# Designing a minibinder for L-2-amino-thiazoline-4-carboxylic acid hydrolase

The target is bacterial L-2-amino-thiazoline-4-carboxylic acid hydrolase.

Target sequence: MKKFSKRKTNYTTEGQENLAKSALISQTRTNPYTWKFDYIKGKNNNEYTAIFKTCGICKLMNELNLTEYIPALCSLDYVMAEMNNTTFTREYTLASGGPYCDCHYNHRN

Starting binder sequence: SEFLEFAKELKKNEGGFSSEQIKKVKKMLKEVADEIESGKLNPKDEESKEKAEAVKMVAMAAAQKKAKENGGNPPFF

Predicted complex (target, then binder):
Amino acid sequence: MKKFSKRKTNYTTEGQENLAKSALISQTRTNPYTWKFDYIKGKNNNEYTAIFKTCGICKLMNELNLTEYIPALCSLDYVMAEMNNTTFTREYTLASGGPYCDCHYNHRN
Amino acid sequence: SEFLEFAKELKKNEGGFSSEQIKKVKKMLKEVADEIESGKLNPKDEESKEKAEAVKMVAMAAAQKKAKENGGNPPFF
Repeated sequence: MKKFSKRKTNYTTEGQENLAKSALISQTRTNPYTWKFDYIKGKNNNEYTAIFKTCGICKLMNELNLTEYIPALCSLDYVMAEMNNTTFTREYTLASGGPYCDCHYNHRN
Repeated sequence: SEFLEFAKELKKNEGGFSSEQIKKVKKMLKEVADEIESGKLNPKDEESKEKAEAVKMVAMAAAQKKAKENGGNPPFF
């Protein structure tokens, strides 16, 4: 399949509501290979912030002694955002020893 | 692509995360990291963008399979 068929658009009222629900559900997980995050609503449906306190990829890669590849995986987030016409910024990453990953999205549609 | 097909394989709820699958993840990561370091993975190239998403999907599916849970939908685009 050449399309990202399982991706839902985040930039609708329903998409933002689903993100908020997913963030709440994420707080109930105890498994270390998950993404616990907080959702922060933007000014409108075209922007939001997700603050990740855990990252399942980081956990798995560290367990497999693949820590050196985590920055490469994190760098792909910028490429993927550009595919979705979305400006992505991030000041901290868990991969670099930061307190969280602060993922800021601004959809340019 | 072979990475997208691998991600689909990992998402199946059959068996655990096998050593063979772990070996494939490691091979994929070494190849991608080398391509990024050498500049061969071009963020402005459409083929490179599709590869980037497929690679992230494999990594996410591997983590979710290890957890034997849905990892949720991280809002990364």

All structures and binding effects described here are computational predictions rather than experimental measurements.

## Trial 1: I36S

Q: The starting binder is our first working design, and its Ile36, in helix 2, packs against target Ala72. What happens to predicted affinity when I36S is introduced?

A: It falls sharply. With serine, the complex has no reliable modelled pose. A small polar side chain probably cannot replace the hydrophobic packing that isoleucine supplies. The working design keeps Ile36.

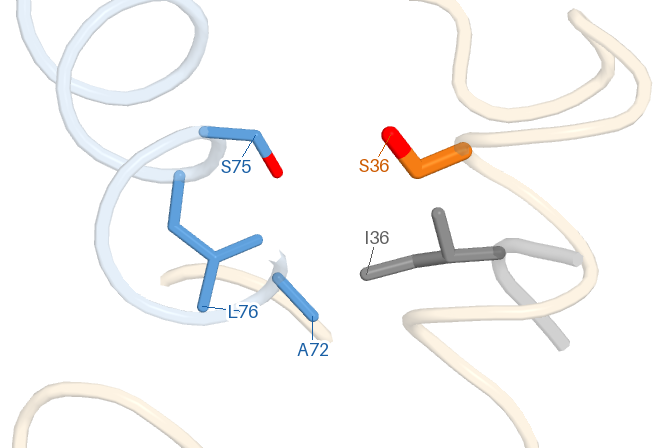
I36S near target Ala72, Ser75 and Leu76, with the old side chain in gray, the new one in orange and target residues in blue. Only one of the repeated predictions is pictured each time, with dashes for its possible hydrogen bonds; the description keeps to bonds found in a majority of the models.

## Trial 2: K11S

Q: Binder Lys11, in helix 1, has no consistent contact with the target. Would the K11S variant be expected to bind better or worse than the working design?

A: Worse. Ser11 makes no consistent contact either. Binder Glu53 gains packing on target Met83, but binder Ile22 and Met60 lose theirs on target Leu64 and Trp35. The effect looks indirect, perhaps because serine supports a helix less well than lysine. Lys11 stays.

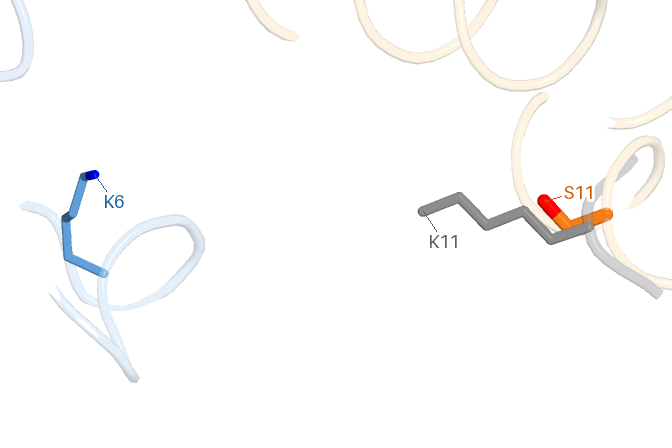
K11S, shown with target Lys6.

## Trial 3: L4A

Q: Binder Leu4, also in helix 1, makes no lasting target contact. Up, down or flat: how does L4A affect predicted binding?

A: Flat. Ala4 likewise stays off the target. Alanine suits a helix, and leucine's extra bulk appears dispensable here. With nothing gained, the working design keeps Leu4.

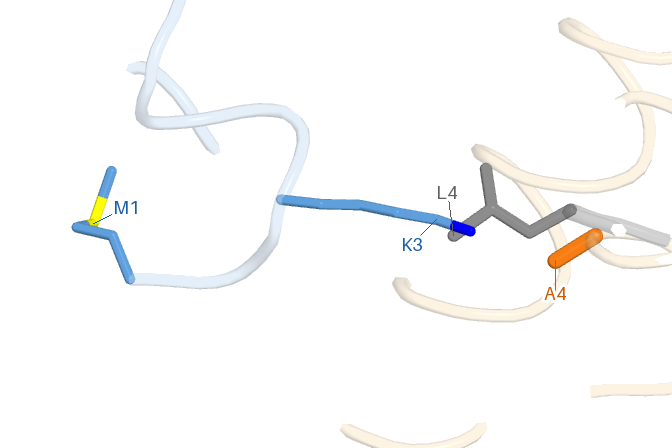
L4A, shown with target Met1 and Lys3.

## Trial 4: F77D

Q: Phe77 ends the binder's C-terminal loop and has no stable target contact in the working design. What does F77D do to predicted affinity?

A: Affinity drops steeply, and the variant cannot be placed on the target with confidence. The old contacts do not explain this, though exchanging an aromatic ring for a negative charge could disturb how the tail settles. The mutation is discarded.

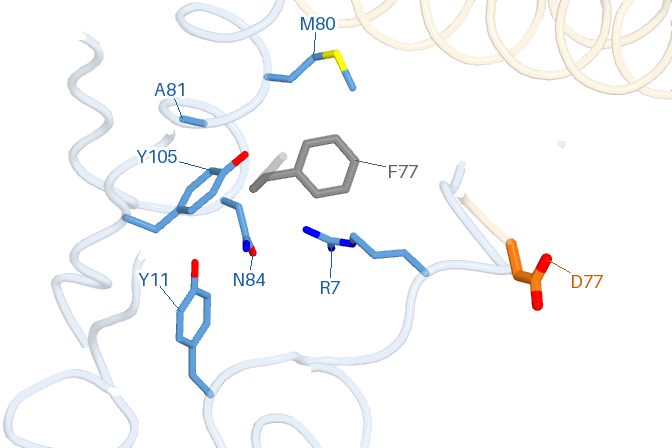
F77D, with the variant laid onto the earlier design's pose, near target Arg7, Tyr11, Met80 and Tyr105.

## Trial 5: I36V

Q: Return to binder Ile36, which rests on target Ala72. Is the I36V variant predicted to bind better or worse than the working design?

A: Neither; about the same. Val36 only grazes target Ala72 and Ser75. Unlike serine, valine remains branched and hydrophobic, which suggests that this character matters more than exact length. Ile36 is retained.

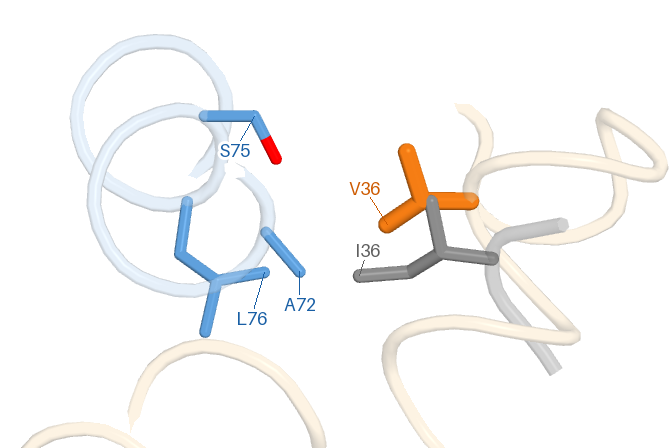
I36V beside target Ala72, Ser75 and Leu76.

## Trial 6: V55A

Q: Binder Val55, in helix 3, packs against target Leu76. Does V55A send predicted binding up, down or leave it flat?

A: Flat. Ala55 just brushes target Leu76, while binder Ile36 now packs there and binder Lys56 reaches target Ile57. Binder Phe17, Ile22 and Leu29 lose contact with target Leu60, Leu64 and Tyr69, respectively. The gains may offset the losses. Val55 stays.

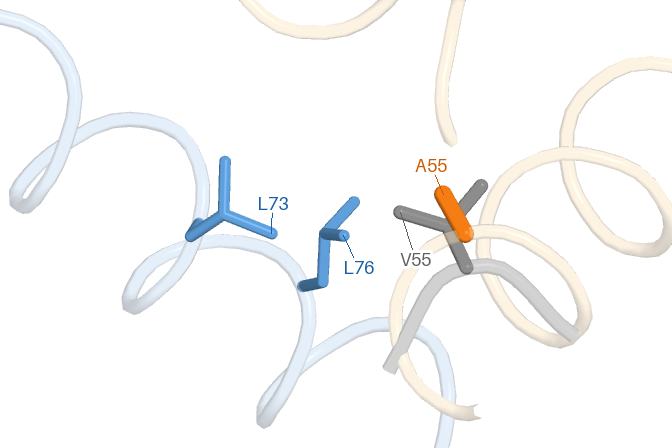
V55A beside target Leu73 and Leu76.

## Trial 7: L4K

Q: Binder Leu4 still has no regular partner on the target. What happens to predicted affinity when L4K is introduced?

A: It falls a long way, and no dependable pose emerges. Since alanine is tolerated, losing leucine's bulk is unlikely to be the cause. The added positive charge may upset the binder's fold or its approach to the target, although no contact shows this. Leu4 remains.

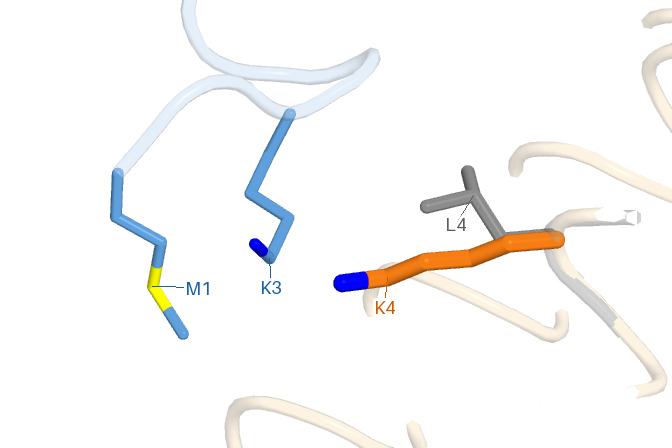
L4K, shown with target Met1 and Lys3.

## Trial 8: A67V

Q: Binder Ala67, in helix 3, packs against target Tyr33 and hydrogen-bonds through its backbone to target Asn31. Would the A67V variant be expected to bind better or worse than the working design?

A: Worse. Val67 packs against both residues, but the hydrogen bond disappears, as does the contact between binder Ala63 and target Gly56. The branched side chain probably holds the helix away from this target loop. Ala67 is kept.

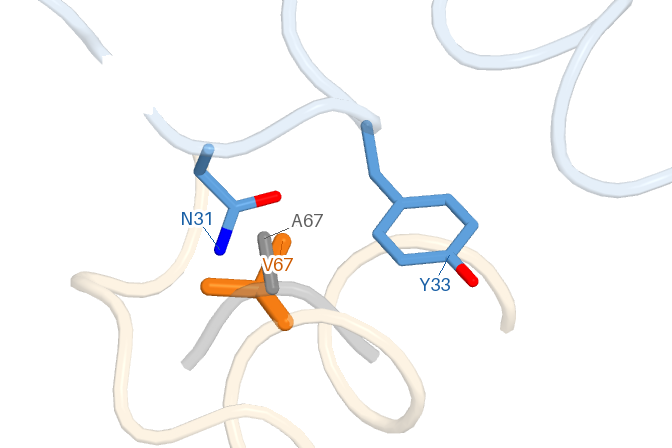
A67V against target Asn31 and Tyr33.

## Trial 9: K49E

Q: Binder Lys49, in helix 3, lies against target Met83. Up, down or flat: how does K49E affect predicted binding?

A: Down. Glu49 still packs on target Met83, so charge is the likelier cause. The mutation places a negative group near target Glu82, where repulsion would be expected. The working design keeps Lys49.

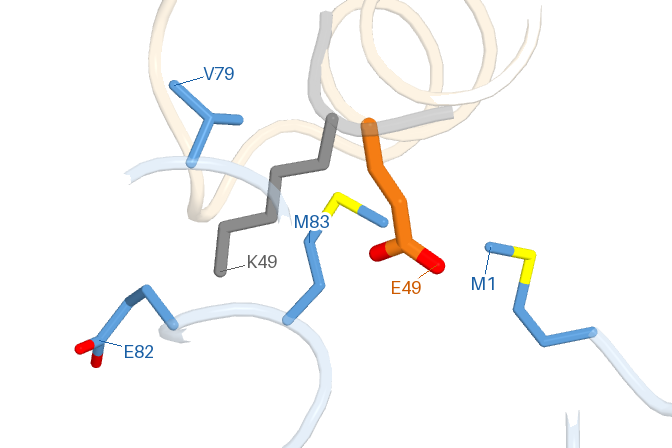
K49E near target Val79, Glu82 and Met83.

## Trial 10: I22F

Q: Binder Ile22, in helix 2, packs against target Leu64. How does predicted affinity respond to I22F?

A: It falls heavily, leaving no trustworthy pose. Both side chains are hydrophobic, so shape is the probable issue: a broad, rigid ring may not fit where isoleucine does. The mutation is dropped.

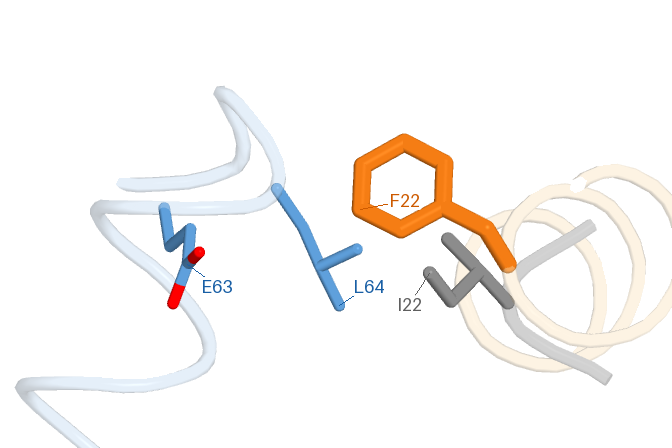
I22F beside target Glu63 and Leu64.

## Trial 11: E53M

Q: Binder Glu53, in helix 3, makes only glancing contact with target Phe4, Met80 and Met83. Is the E53M variant predicted to bind better or worse than the working design?

A: Better. Met53 packs against those same residues. They form a hydrophobic patch, which likely suits a flexible nonpolar chain better than a carboxylate that prefers water. E53M joins the working design.

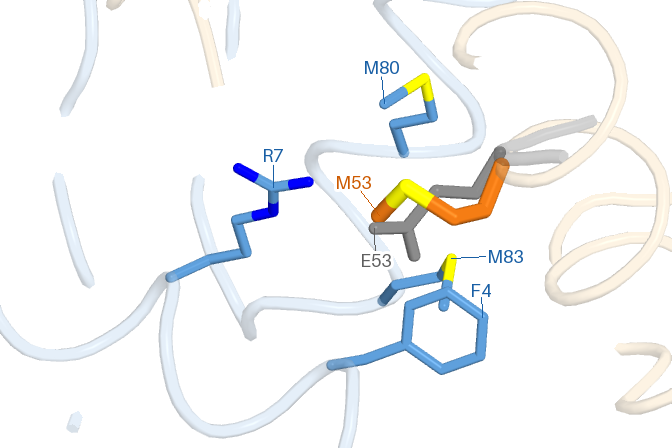
E53M among target Phe4, Arg7, Met80 and Met83.

## Trial 12: I36D

Q: In the updated working design, binder Ile36 still rests on target Ala72. Up, down or flat: what does I36D do to predicted binding?

A: Down, by a large margin. Asp36 hydrogen-bonds to target Ser75, and binder Pro75 gains packing on target Phe52. However, binder Phe17 and Leu29 lose contact with target Leu60 and Leu66. With serine and aspartate both costly and valine tolerated, position 36 appears to need a nonpolar side chain, and a hydrogen bond is no substitute. Ile36 stays.

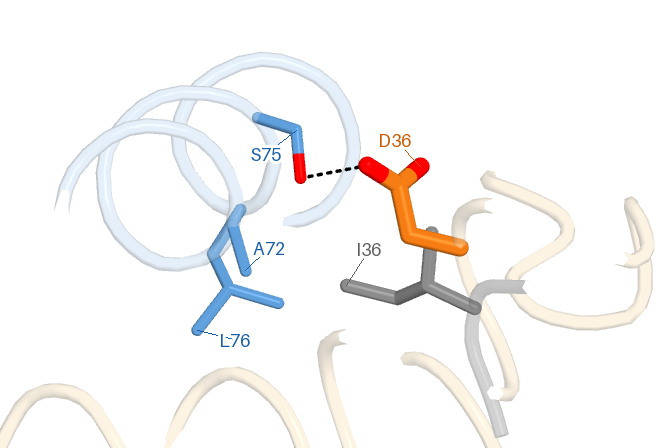
I36D beside target Ala72, Ser75 and Leu76.

## Trial 13: P75V

Q: Binder Pro75, in the C-terminal loop, lightly touches target Leu19 and Phe37. What happens to predicted affinity when P75V is introduced?

A: It rises. Val75 merely skims target Asn10, so direct contacts do not account for the gain. Removing proline's backbone constraint may let the tail settle more favorably. P75V is carried forward alongside E53M.

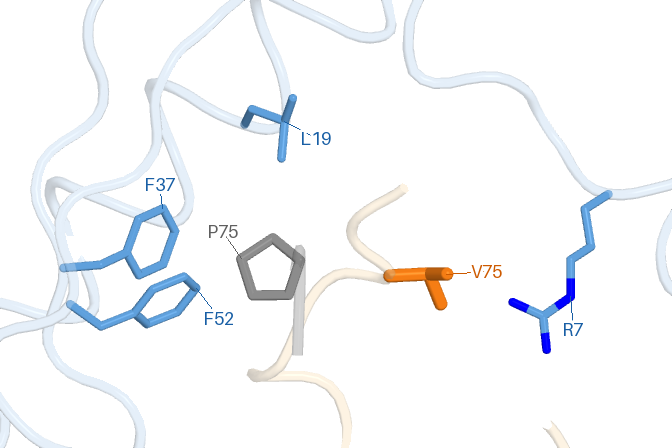
P75V, shown with target Arg7, Leu19, Phe37 and Phe52.

## Trial 14: E46R

Q: Binder Glu46, near the start of helix 3, has no persistent target contact. Would the E46R variant be expected to bind better or worse than the working design?

A: Worse. Arg46 finds no partner on the target, and binder Met53 loses its packing on target Met80. Negative charge tends to stabilize the beginning of a helix, so reversing it might unsettle this part of the binder. Glu46 remains.

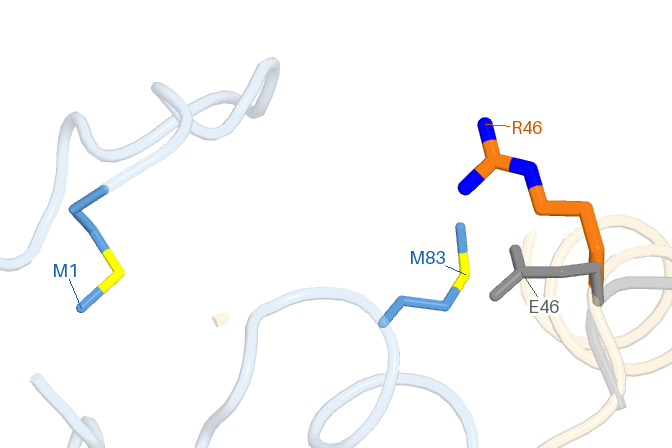
E46R, shown with target Met1 and Met83.

## Trial 15: A63V

Q: Binder Ala63, in helix 3, packs against target Trp35 and Gly56. Does predicted binding go up, go down or stay flat with A63V?

A: Up. Val63 keeps those contacts and also reaches target Ile57 and Leu60, probably filling hydrophobic space that alanine leaves open. The binder shifts on the target as well, bringing its Val25, Lys26 and Pro43 against target Met61, Tyr69 and Glu82, respectively. Binder Ala33 leaves target Tyr69, and binder Lys56 loses its hydrogen bond to the backbone of target Leu73. A63V enters the working design.

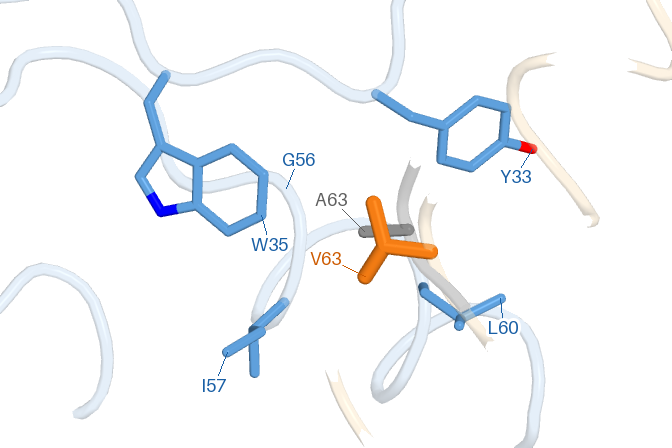
A63V among target Tyr33, Trp35, Gly56, Ile57 and Leu60.

## Trial 16: K49Q

Q: Binder Lys49 continues to lie against target Met83. What happens to predicted affinity with K49Q?

A: It holds steady. Gln49 packs on target Val79 as well as Met83. Positive charge thus seems unnecessary here, which suggests that glutamate's earlier penalty comes from its negative charge. Lys49 is retained.

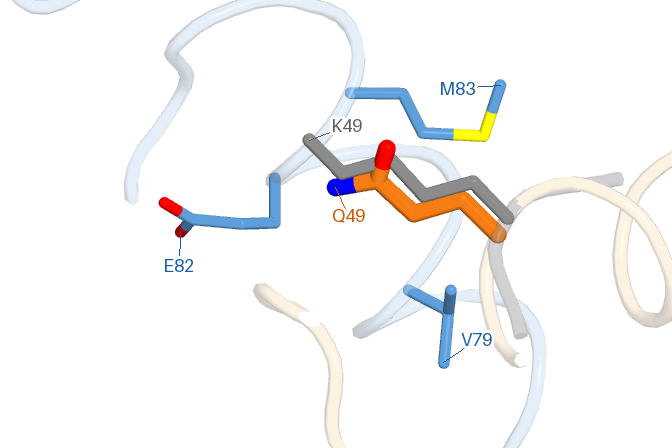
K49Q near target Val79, Glu82 and Met83.

## Trial 17: K49R

Q: Take binder Lys49 and its contact with target Met83 again. Is the K49R variant predicted to bind better or worse than the working design?

A: About the same. Arg49 packs against target Glu82 and Met83, and binder Phe17 picks up target Leu64, with no clear benefit. Lysine, glutamine and arginine probably serve alike because each can lie along the methionine without bringing negative charge. Lys49 stays.

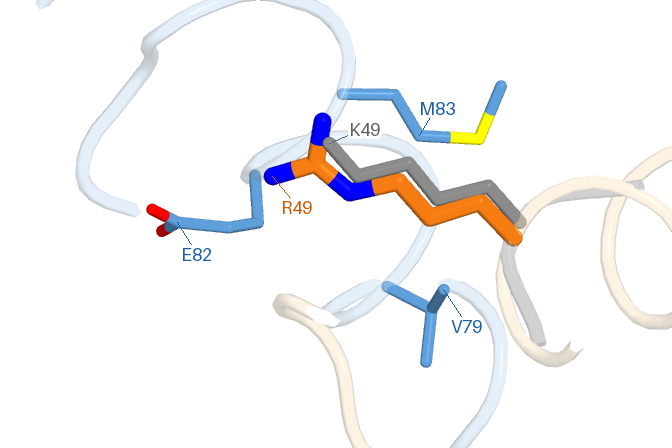
K49R near target Val79, Glu82 and Met83.

## The final design

The best design combines E53M, P75V and A63V. It is predicted to bind far better than the starting binder, and its interface is modelled with confidence.

Final binder sequence: SEFLEFAKELKKNEGGFSSEQIKKVKKMLKEVADEIESGKLNPKDEESKEKAMAVKMVAMAAVQKKAKENGGNPVFF

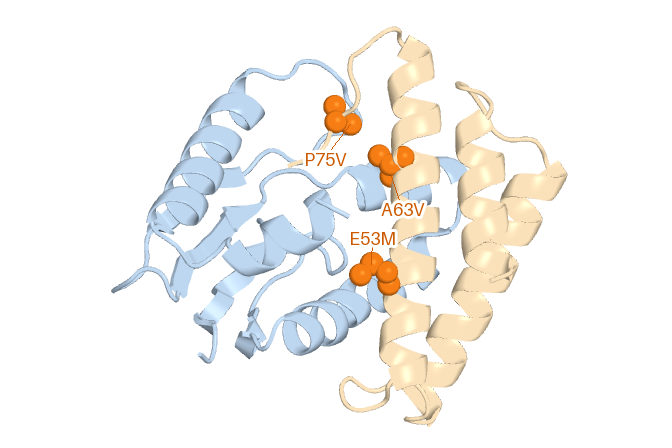
The whole final complex, with the target in pale blue, the binder in pale orange and side chains that differ from the start as orange spheres.

## What this target wants from a binder

The predictions favor a largely hydrophobic interface carried by binder helices 2 and 3. On helix 3, they favor a flexible nonpolar methionine at position 53 against target Phe4, Met80 and Met83, and valine at 63 against target Trp35, Gly56, Ile57 and Leu60. Position 67 does better as alanine, preserving the backbone hydrogen bond to target Asn31. Position 49 accepts lysine, glutamine or arginine beside target Met83, and 55 accepts valine or alanine beside target Leu76.

On helix 2, the predictions favor isoleucine or valine at 36, facing target Ala72, and isoleucine over phenylalanine at 22, facing target Leu64. In the binder's tail, valine is preferred to proline at 75. In the final model, it packs on target Thr34, while binder Phe77 lies against target Trp35, Phe37 and Phe52.

Other contacts in that model go untested by mutation. Binder Val25, Lys26, Leu29 and Lys30 cover the patch around target Leu66 and Tyr69, and binder Lys44 and Lys56 form salt bridges with target Glu82 and Asp77.

The predictions argue against polar or charged side chains at binder position 36, negative charge at 49 or 77, and added bulk at 22 or 67. Positions away from the interface need care too: L4K, K11S and E46R all weaken predicted binding, although the residues they replace make no steady contact with the target.